Q: The target is the transcriptional regulator MntR from Alphaproteobacteria, possibly one domain of it, and the binder is a nanobody. Both chains are numbered sequentially from the first residue shown.
Target sequence: MTPAGHGGGGPRRGPRPQPMPDADMQSAGFRQARLARKTALIEDYVELIDDLLNDGQEARQVDIAARLGVSQPTVAKMLVRLEADGLVTRRPYRGIFLTDAGHDMAALSRARHHTVERFLRALGVSEANARIDAEGMEHYVGAETLDAFRHALDAGLATFLKTARKHRHD
Starting nanobody, the first parent: QVQLVESGGGLVQAGGSLRLSCAASGISFVYNTLAWYRQDPGKQRALVARIGLAGTTKYDDSVKGRFTISRDNAKNTVHLQMNSLKPEDTAVYYCNARDLDRKENYWGQGTQVTVSS

Structure prediction before any mutation:
Amino acid sequence: MTPAGHGGGGPRRGPRPQPMPDADMQSAGFRQARLARKTALIEDYVELIDDLLNDGQEARQVDIAARLGVSQPTVAKMLVRLEADGLVTRRPYRGIFLTDAGHDMAALSRARHHTVERFLRALGVSEANARIDAEGMEHYVGAETLDAFRHALDAGLATFLKTARKHRHD
Amino acid sequence: QVQLVESGGGLVQAGGSLRLSCAASGISFVYNTLAWYRQDPGKQRALVARIGLAGTTKYDDSVKGRFTISRDNAKNTVHLQMNSLKPEDTAVYYCNARDLDRKENYWGQGTQVTVSS
């Protein structure tokens, strides 16, 4: 569908509604979002399991369920998937453990979060909001975008912007 | 452009030690699993040691107890401490970084290690 007009036409008329995107493009966008949500859920489970193990605790199904606020059957289903994906193992009477791949996934997830949070902080986003926004973004941000964030930080973005903000406040 | 540059190779007597280093530019090792491979003439590269993002290590059986892999993300380097070297350790050693997001491997040009009897 071709847009029939553009915003700001006549002096007394508001902008026209924007045309809908092509159906194939819109469908692709929704599929991408669903995939990102599945990936985010997997990463959340793996991160939580890693946290439980790092605290010197056993990672048990009941503890995972309690912390995620979901039922134990929901956790059990996900653990089957995580095991099939090679991210966790179960040891009888010992609980749930991460494989090497699971440990790397947890570490990668934390590194992605830290990069996004640092980038947002460098732009002047408050500590509280940067943390919340990074949590919402980290699983959906692609490798190219993360590379751009990191390159900007490595090139001194935080220092440059801190200097600019300090000058403005002086 | 990604570049991995190895250093620390050379000639050493059996029983001696070498420390291989690999420095990267154009990428951050934070997102990469890191490894050292060796290549013998006419053979495919073989894993010697690997270190994951979380610090988990894996070694070929022939080097366990003698070699130690380590990483320094702040300096963007990976190292292989090679102790109790044997003539059988003679090979070209390659630094490898595997990007977990992009699913790509980066390789150095290799450094020769020669262990004389």
The structures and the binding outcomes discussed here all come from a structure prediction model; no assay has measured any of them.

Q: I'm planning to introduce Arg50 to Leu and Leu53 to His in CDR2, with Asp101 to Glu in CDR3. What happens to binding?

A: Predicted binding decreases, by a large margin, so the parent stays as it is. In the parent, the binder's Leu53 sits against the target's Ala107 and Leu108, and its backbone hydrogen-bonds to Asp104. Asp101 forms a salt bridge with the target's Arg112, while Arg50 has no steady contact. The variant has no reliably modelled interface, so its new contacts can't be read. One possible reason is that histidine, more polar than leucine, suits the greasy patch at Ala107 and Leu108 less well. Glutamate keeps the negative charge at 101 but is longer, and the mutations can't be separated.

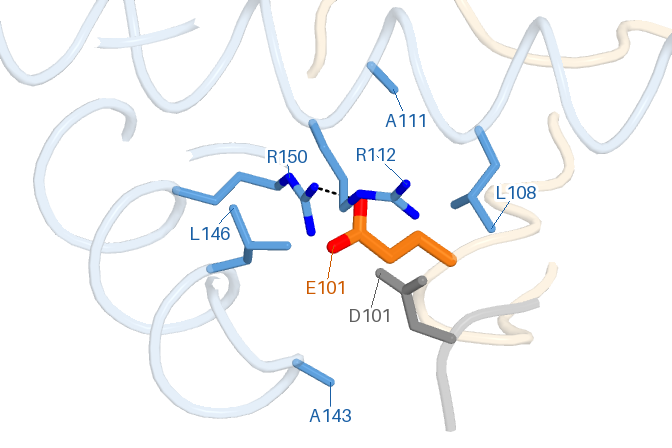
Close-up of Asp101 to Glu, old side chain gray and new one orange, near the target's Arg112, Ala143 and Arg150 in blue. Here and below, any dashes link polar atoms that lie close in one sampled model; only those that persist from model to model count as bonds in the text.

Q: Is the combination of Val30 to Arg in CDR1, Leu53 to Pro in CDR2 and Asp101 to Ala in CDR3 harmful or helpful to the complex with the target?

A: Harmful, according to the prediction, and strongly so; the parent is kept. Val30 makes only a light contact with the target's Ala111, so the weightier losses are probably elsewhere. Leu53 gives up its place on Ala107 and Leu108, and alanine at 101 can't form the salt bridge that aspartate makes with Arg112. Proline is smaller than leucine and more rigid, which may spoil the fit at 53. The model settles on no dependable arrangement for this variant, so the share of each mutation stays unknown.

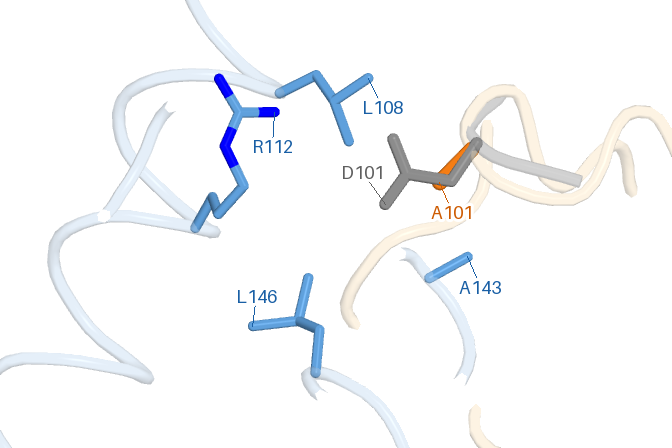
Close-up of Asp101 to Ala, with the target's Leu108, Arg112 and Ala143.

Q: Is binding lost with Leu53 to Ile in CDR2 plus Asp101 to Gly in CDR3?

A: Yes, predicted binding declines sharply, and the parent remains unchanged. Isoleucine is about as greasy as leucine, but it branches closer to the backbone. The spot beside the target's Ala107 and Leu108 may therefore be sensitive to shape as well as to greasiness. Glycine at 101 also removes the side chain that pairs with Arg112. Either change could matter, and without a trustworthy pose the variant's contacts can't settle it.

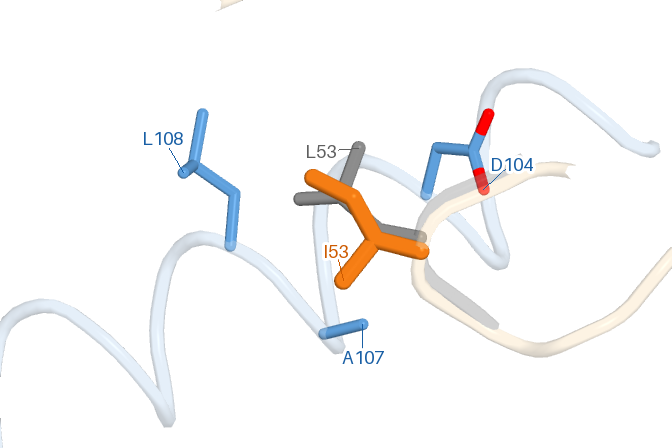
Close-up of Leu53 to Ile, with the target's Asp104, Ala107 and Leu108.

Q: I am working through a panel of designs and would really appreciate your view: do Val30 to Ala in CDR1 and Leu100 to Gln in CDR3 make the binder stick better to the target?

A: No, the prediction is that they make binding much worse, and neither is carried forward. Both parent residues touch the target only lightly: Val30 meets Ala111, and Leu100 meets Asp104 and Leu108. Glutamine is polar, so it may be a poorer neighbor for Leu108 than leucine is. Even so, such light contacts don't fully explain so large a fall, and the model offers no clear view of the altered interface.

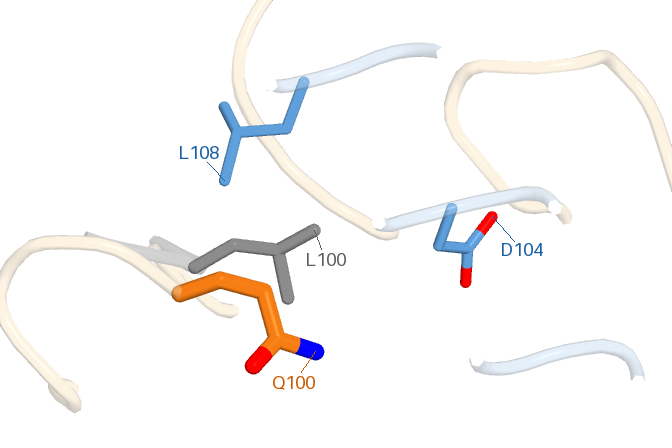
Close-up of Leu100 to Gln, with the target's Asp104 and Leu108.

Q: Up, down, or flat: binding after Leu53 to Gly in CDR2 and Arg102 to Gly in CDR3?

A: Down, and far down, in the prediction; the parent stands. Two anchors are stripped at once. Leu53 covers the target's Ala107 and Leu108, and Arg102 lies against Asp147 and forms a salt bridge with it. Glycine has no side chain beyond a hydrogen, so it can replace neither the greasy packing nor the positive charge. That is a likely reason for the drop, but the pair doesn't show which loss costs more.

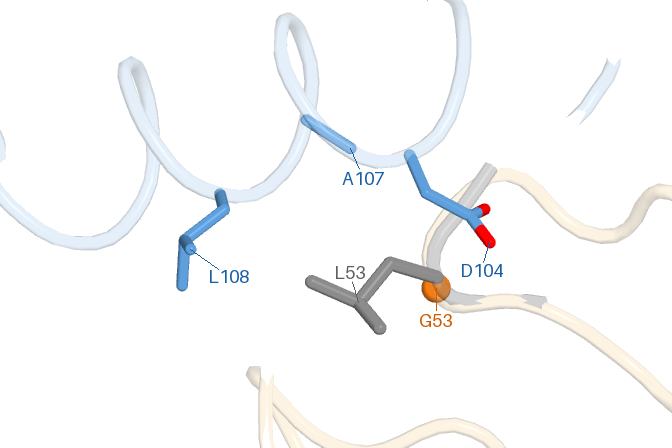
Close-up of Leu53 to Gly, laid onto the earlier design's pose, with the target's Asp104, Ala107 and Leu108.

Q: What verdict would you give Ser28 to Pro and Thr33 to Asp, both in CDR1, with Leu53 to Arg in CDR2, for binding the target?

A: Unfavourable; predicted binding goes down by a wide margin, and the parent is retained. Ser28 lightly touches the target's Arg150, and Thr33 lightly touches Asp104. Aspartate at 33 would bring a negative charge towards the negative Asp104, and the two would be expected to repel. Meanwhile arginine replaces the leucine that rests on Ala107 and Leu108. With three mutations together and no well-defined pose, the blame can't be divided.

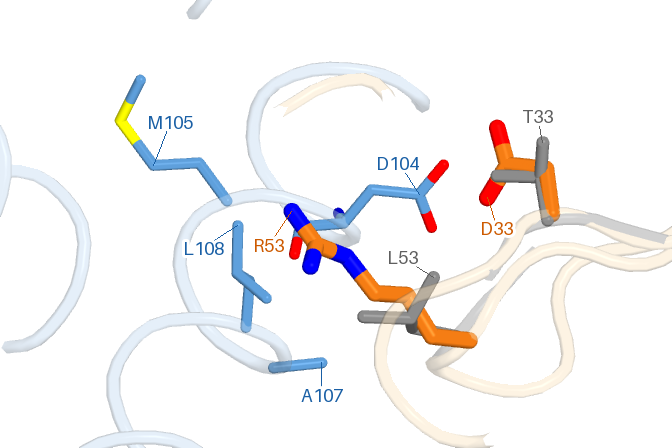
Close-up of Leu53 to Arg and Thr33 to Asp, laid onto the earlier design's pose, with the target's Asp104, Ala107 and Leu108.

Q: I'm planning to introduce Thr33 to Ser in CDR1 and Leu53 to Pro in CDR2. What happens to binding?

A: Predicted binding decreases, again heavily, so the parent is still the starting design. Thr33 to Ser is a mild change: serine keeps the hydroxyl and loses one methyl group, at a position that only grazes the target's Asp104. Leu53 does much more in the parent, through its packing on Ala107 and Leu108 and its backbone hydrogen bond to Asp104. Suspicion therefore falls on proline's different size and rigidity, although this variant doesn't isolate it.

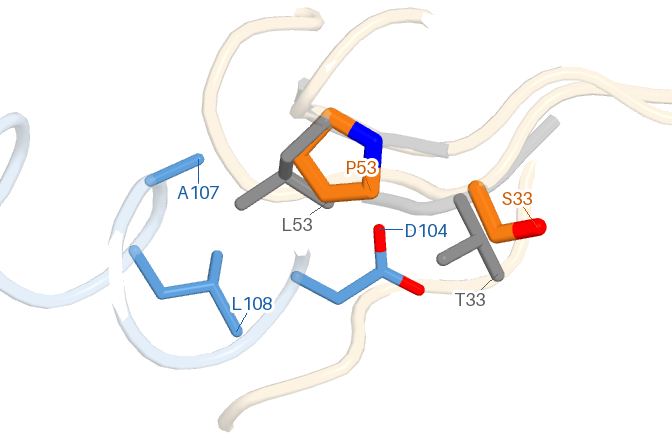
Close-up of Leu53 to Pro and Thr33 to Ser, with the target's Asp104, Ala107 and Leu108.

Q: Is the set Tyr31 to Trp in CDR1, with Leu53 to Ala and Ala54 to Gln in CDR2, harmful or helpful to the complex with the target?

A: Harmful, and severely, by the model's estimate; nothing is carried forward. In the parent, Tyr31 lies over the target's Leu108, Ala111 and Arg150 and hydrogen-bonds to Thr115. Leu53 covers Ala107 and Leu108, and Ala54 sits against His103. Alanine at 53 is still greasy but much smaller, so it probably fills less of that space. Tryptophan is aromatic like tyrosine but bulkier, and glutamine is larger and more polar than alanine. Any of the three could contribute.

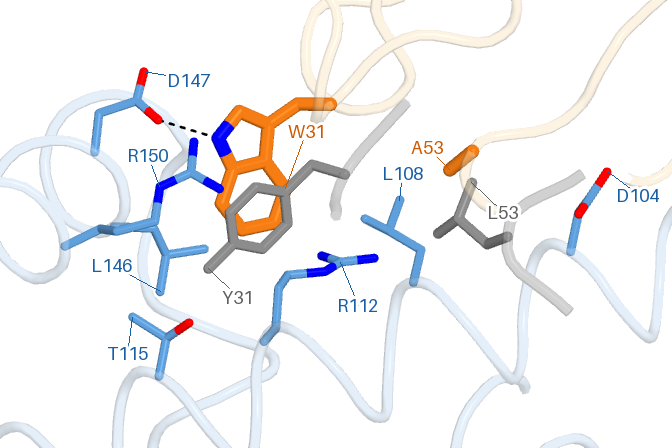
Close-up of Tyr31 to Trp and Leu53 to Ala, with the target's Leu108, Thr115 and Arg150.

Q: Is binding lost with Arg50 to Thr in CDR2 and Arg102 to Asn in CDR3?

A: No, it's preserved in the prediction, at roughly the parent's level. With no gain to bank, the parent keeps both arginines. Position 50 has no steady contact with the target before or after the change. At 102, the salt bridge to the target's Asp147 gives way to a hydrogen bond from asparagine to the same residue. Asparagine is uncharged but polar, which may be enough to hold on to Asp147 in this setting.

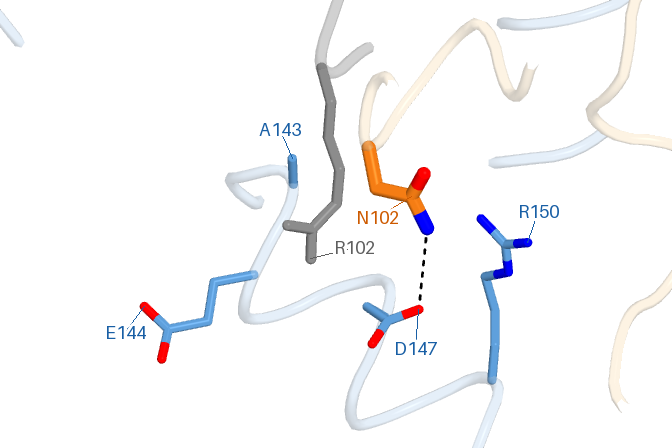
Close-up of Arg102 to Asn, with the target's Ala143, Glu144 and Asp147.

Q: I am working through a panel of designs and would really appreciate your view: do Thr56 to Ile in CDR2 and Arg102 to Asp in CDR3 make the binder stick better to the target?

A: No, they are expected to make binding far worse, and the parent is unchanged. Thr56 sits against the target's Asp100, where isoleucine gives up threonine's hydroxyl for a purely greasy side chain. The change at 102 is more drastic: a positive residue facing the negative Asp147 becomes a negative one. Attraction would turn into repulsion, a plausible reason for the fall, though the effect of Thr56 to Ile isn't separated from it.

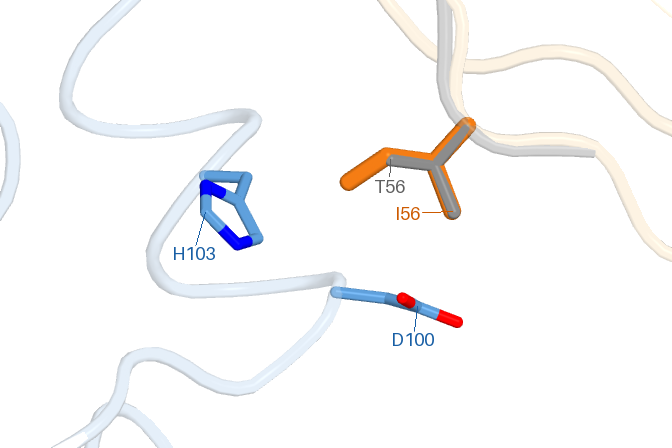
Close-up of Thr56 to Ile, laid onto the earlier design's pose, with the target's Asp100 and His103.

Q: Up, down, or flat: binding after Leu100 to Met and Asp101 to Asn, both in CDR3?

A: Up, in the prediction, and clearly so. Both mutations are carried forward, and this variant becomes the new parent. Leu100 only grazes the target's Asp104 and Leu108, whereas Met100 packs properly on Leu108. Asn101 gives up the salt bridge with Arg112 and rests on Ala143 instead, while the binder's Tyr31 gains a contact with Arg112. Methionine's long, flexible, greasy side chain may suit Leu108 better, but the two mutations arrive together and share the credit.

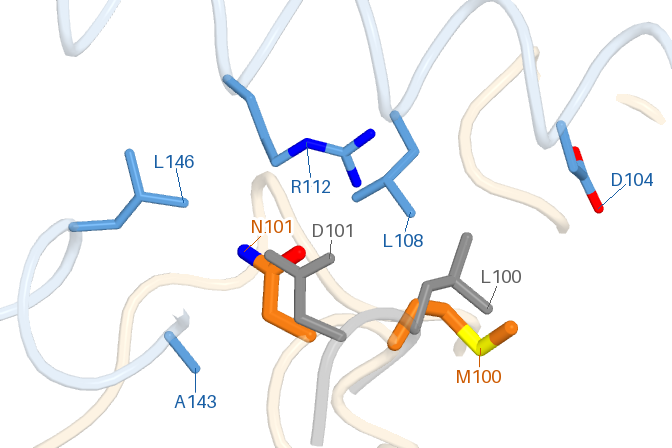
Close-up of Asp101 to Asn and Leu100 to Met, with the target's Leu108, Arg112 and Ala143.

Q: On this new parent, what verdict would you give Tyr31 to Phe in CDR1, Ala54 to Tyr in CDR2 and Arg102 to Ala in CDR3 for binding the target?

A: Unfavourable; predicted binding goes down steeply, and the Met100 and Asn101 parent stays. Tyr31 now covers the target's Leu108, Ala111, Arg112 and Arg150 and hydrogen-bonds to Thr115. Phenylalanine keeps the ring but lacks the hydroxyl, so that hydrogen bond is probably lost. Ala54, which sits on His103 and hydrogen-bonds to Asp104 through its backbone, becomes a bulky tyrosine, and alanine at 102 can't form the salt bridge with Asp147. The three effects remain tangled.

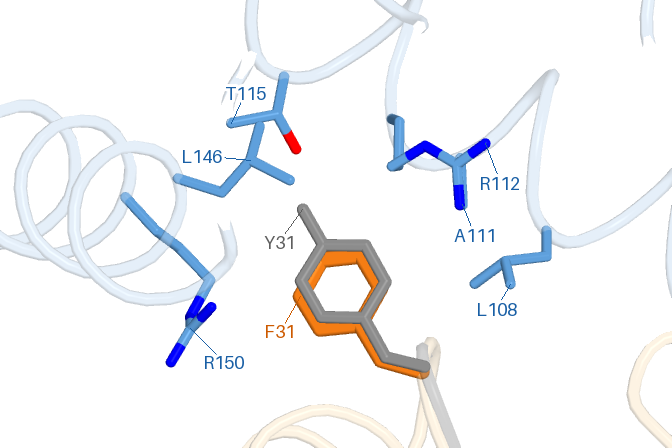
Close-up of Tyr31 to Phe, laid onto the earlier design's pose, with the target's Leu108, Arg112 and Thr115.

Q: I'm planning to introduce Tyr31 to Gln in CDR1 and Arg102 to Asn in CDR3. What happens to binding?

A: Predicted binding decreases, by a large amount, and the parent holds. Arg102 to Asn is tolerated in the starting design alongside Arg50 to Thr, which points suspicion at Tyr31 to Gln. Glutamine is polar but has no aromatic ring to lay across the target's Leu108, Ala111 and the two arginines, 112 and 150. That remains an inference, since asparagine at 102 might behave differently in this newer parent.

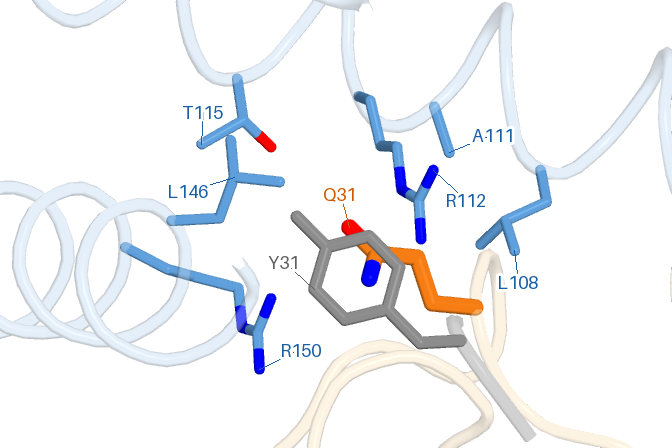
Close-up of Tyr31 to Gln, with the target's Leu108, Arg112 and Arg150.

Q: Is the pair Gly52 to Arg and Leu53 to His, both in CDR2, harmful or helpful to the complex with the target?

A: Harmful, with a large predicted loss, so neither is kept. Gly52 lightly touches the target's Asp104. Arginine's positive charge might look attractive there, but its side chain is far larger than glycine's and may not fit so close to the target. Next to it, histidine again replaces the leucine that covers Ala107 and Leu108. The model gives no firm placement, so the two can't be told apart.

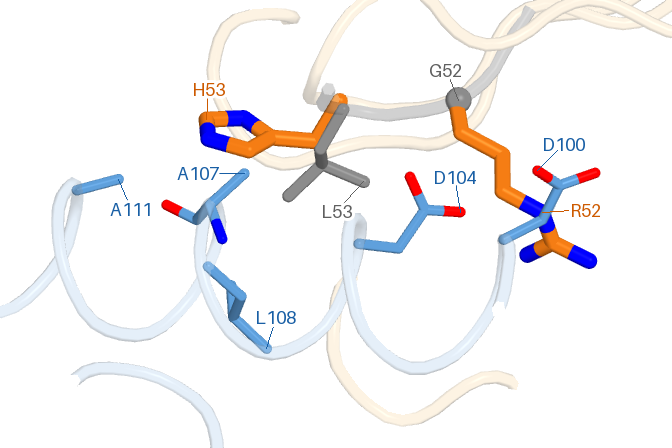
Close-up of Leu53 to His and Gly52 to Arg, laid onto the earlier design's pose, with the target's Asp104, Ala107 and Leu108.

Q: Is binding lost with Thr33 to Ile in CDR1, Thr56 to Asn in CDR2 and Arg98 to Tyr in CDR3?

A: No, it's gained: the prediction improves clearly, and all three mutations join Met100 and Asn101 in the new parent. Ile33 now packs on the target's Asp104, where threonine has no steady contact. Asn56 hydrogen-bonds to Asp100, and Met100 also reaches Asp104. Ala54 loses its backbone hydrogen bond to Asp104, a loss the gains appear to outweigh. Asparagine's polar side chain suits the charged Asp100, but the credit belongs to the group. Position 98 has no steady contact either way, so its part is unclear.

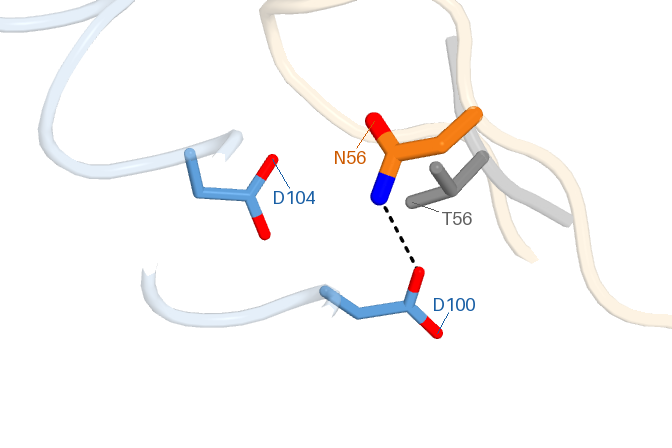
Close-up of Thr56 to Asn, with the target's Asp100 and Asp104.

Q: I am working through a panel of designs and would really appreciate your view: do Gly52 to Asn and Leu53 to Phe, both in CDR2, make the binder stick better to the target?

A: No, they make predicted binding far worse, and the parent is kept. Here the contacts can be read. Asn52 gains a hydrogen bond to the target's Asp104, and the binder's Lys58 gains a salt bridge with Asp100. Phe53 still packs on Ala107 and Leu108, but the backbone hydrogen bond to Asp104 is gone. Tyr31 also loses Arg112 and Arg150, and Ala54 loses His103. The bulkier ring may shift the binder enough to weaken these neighbors, though the pair doesn't prove it.

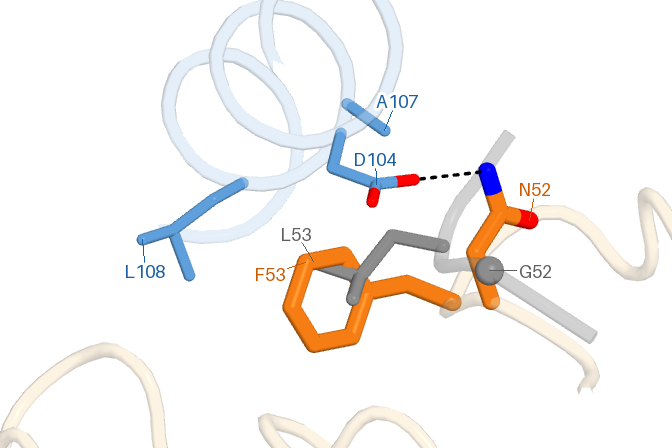
Close-up of Leu53 to Phe and Gly52 to Asn, with the target's Asp104, Ala107 and Leu108.

Q: Which design is best overall, and how does it compare with the start?

A: The best is the parent carrying Thr33 to Ile, Thr56 to Asn, Arg98 to Tyr, Leu100 to Met and Asp101 to Asn. It is predicted to bind far better than the starting nanobody, with a confidently modelled interface.
Final nanobody: QVQLVESGGGLVQAGGSLRLSCAASGISFVYNILAWYRQDPGKQRALVARIGLAGNTKYDDSVKGRFTISRDNAKNTVHLQMNSLKPEDTAVYYCNAYDMNRKENYWGQGTQVTVSS

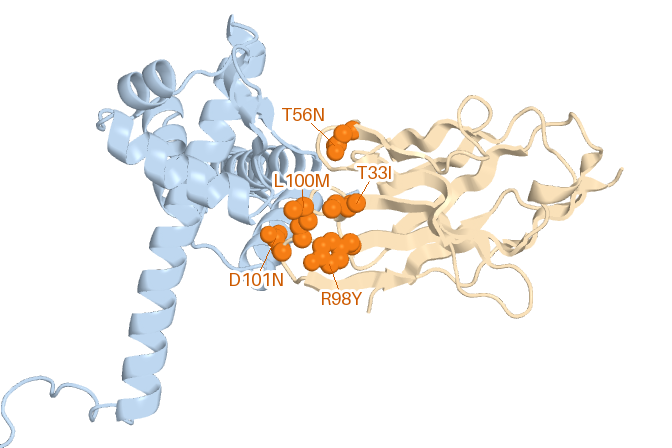
The whole final complex, target pale blue and binder pale orange, with the side chains that differ from the start shown as orange spheres.

Q: What does this target want from a binder?

A: The predictions favor a greasy center with polar and charged contacts around it. Leucine at 53 looks central, set against the target's Ala107 and Leu108. All seven replacements tried there accompany large losses, even isoleucine and phenylalanine, though never alone. Tyrosine at 31 combines a ring over Leu108 and the arginines with a hydrogen bond to Thr115; tryptophan, phenylalanine and glutamine all appear in losing combinations.

At 100, a greasy side chain is favored, with methionine in the better designs and glutamine in a losing one. At 33, isoleucine is in the best design, while aspartate risks repulsion from Asp104. Near Asp100, asparagine at 56 looks preferable to isoleucine.

Position 102 should offer Asp147 a positive or polar partner. Arginine is the safer choice, asparagine is tolerated once, and aspartate is best avoided. At 101, asparagine does well beside Met100, so a salt bridge with Arg112 isn't essential. Arg50 is replaceable in the starting design, but it forms a salt bridge with Asp104 in the final one and is worth keeping. Small residues at 52 and 54 also seem prudent, since every larger replacement there falls, always in company with other mutations.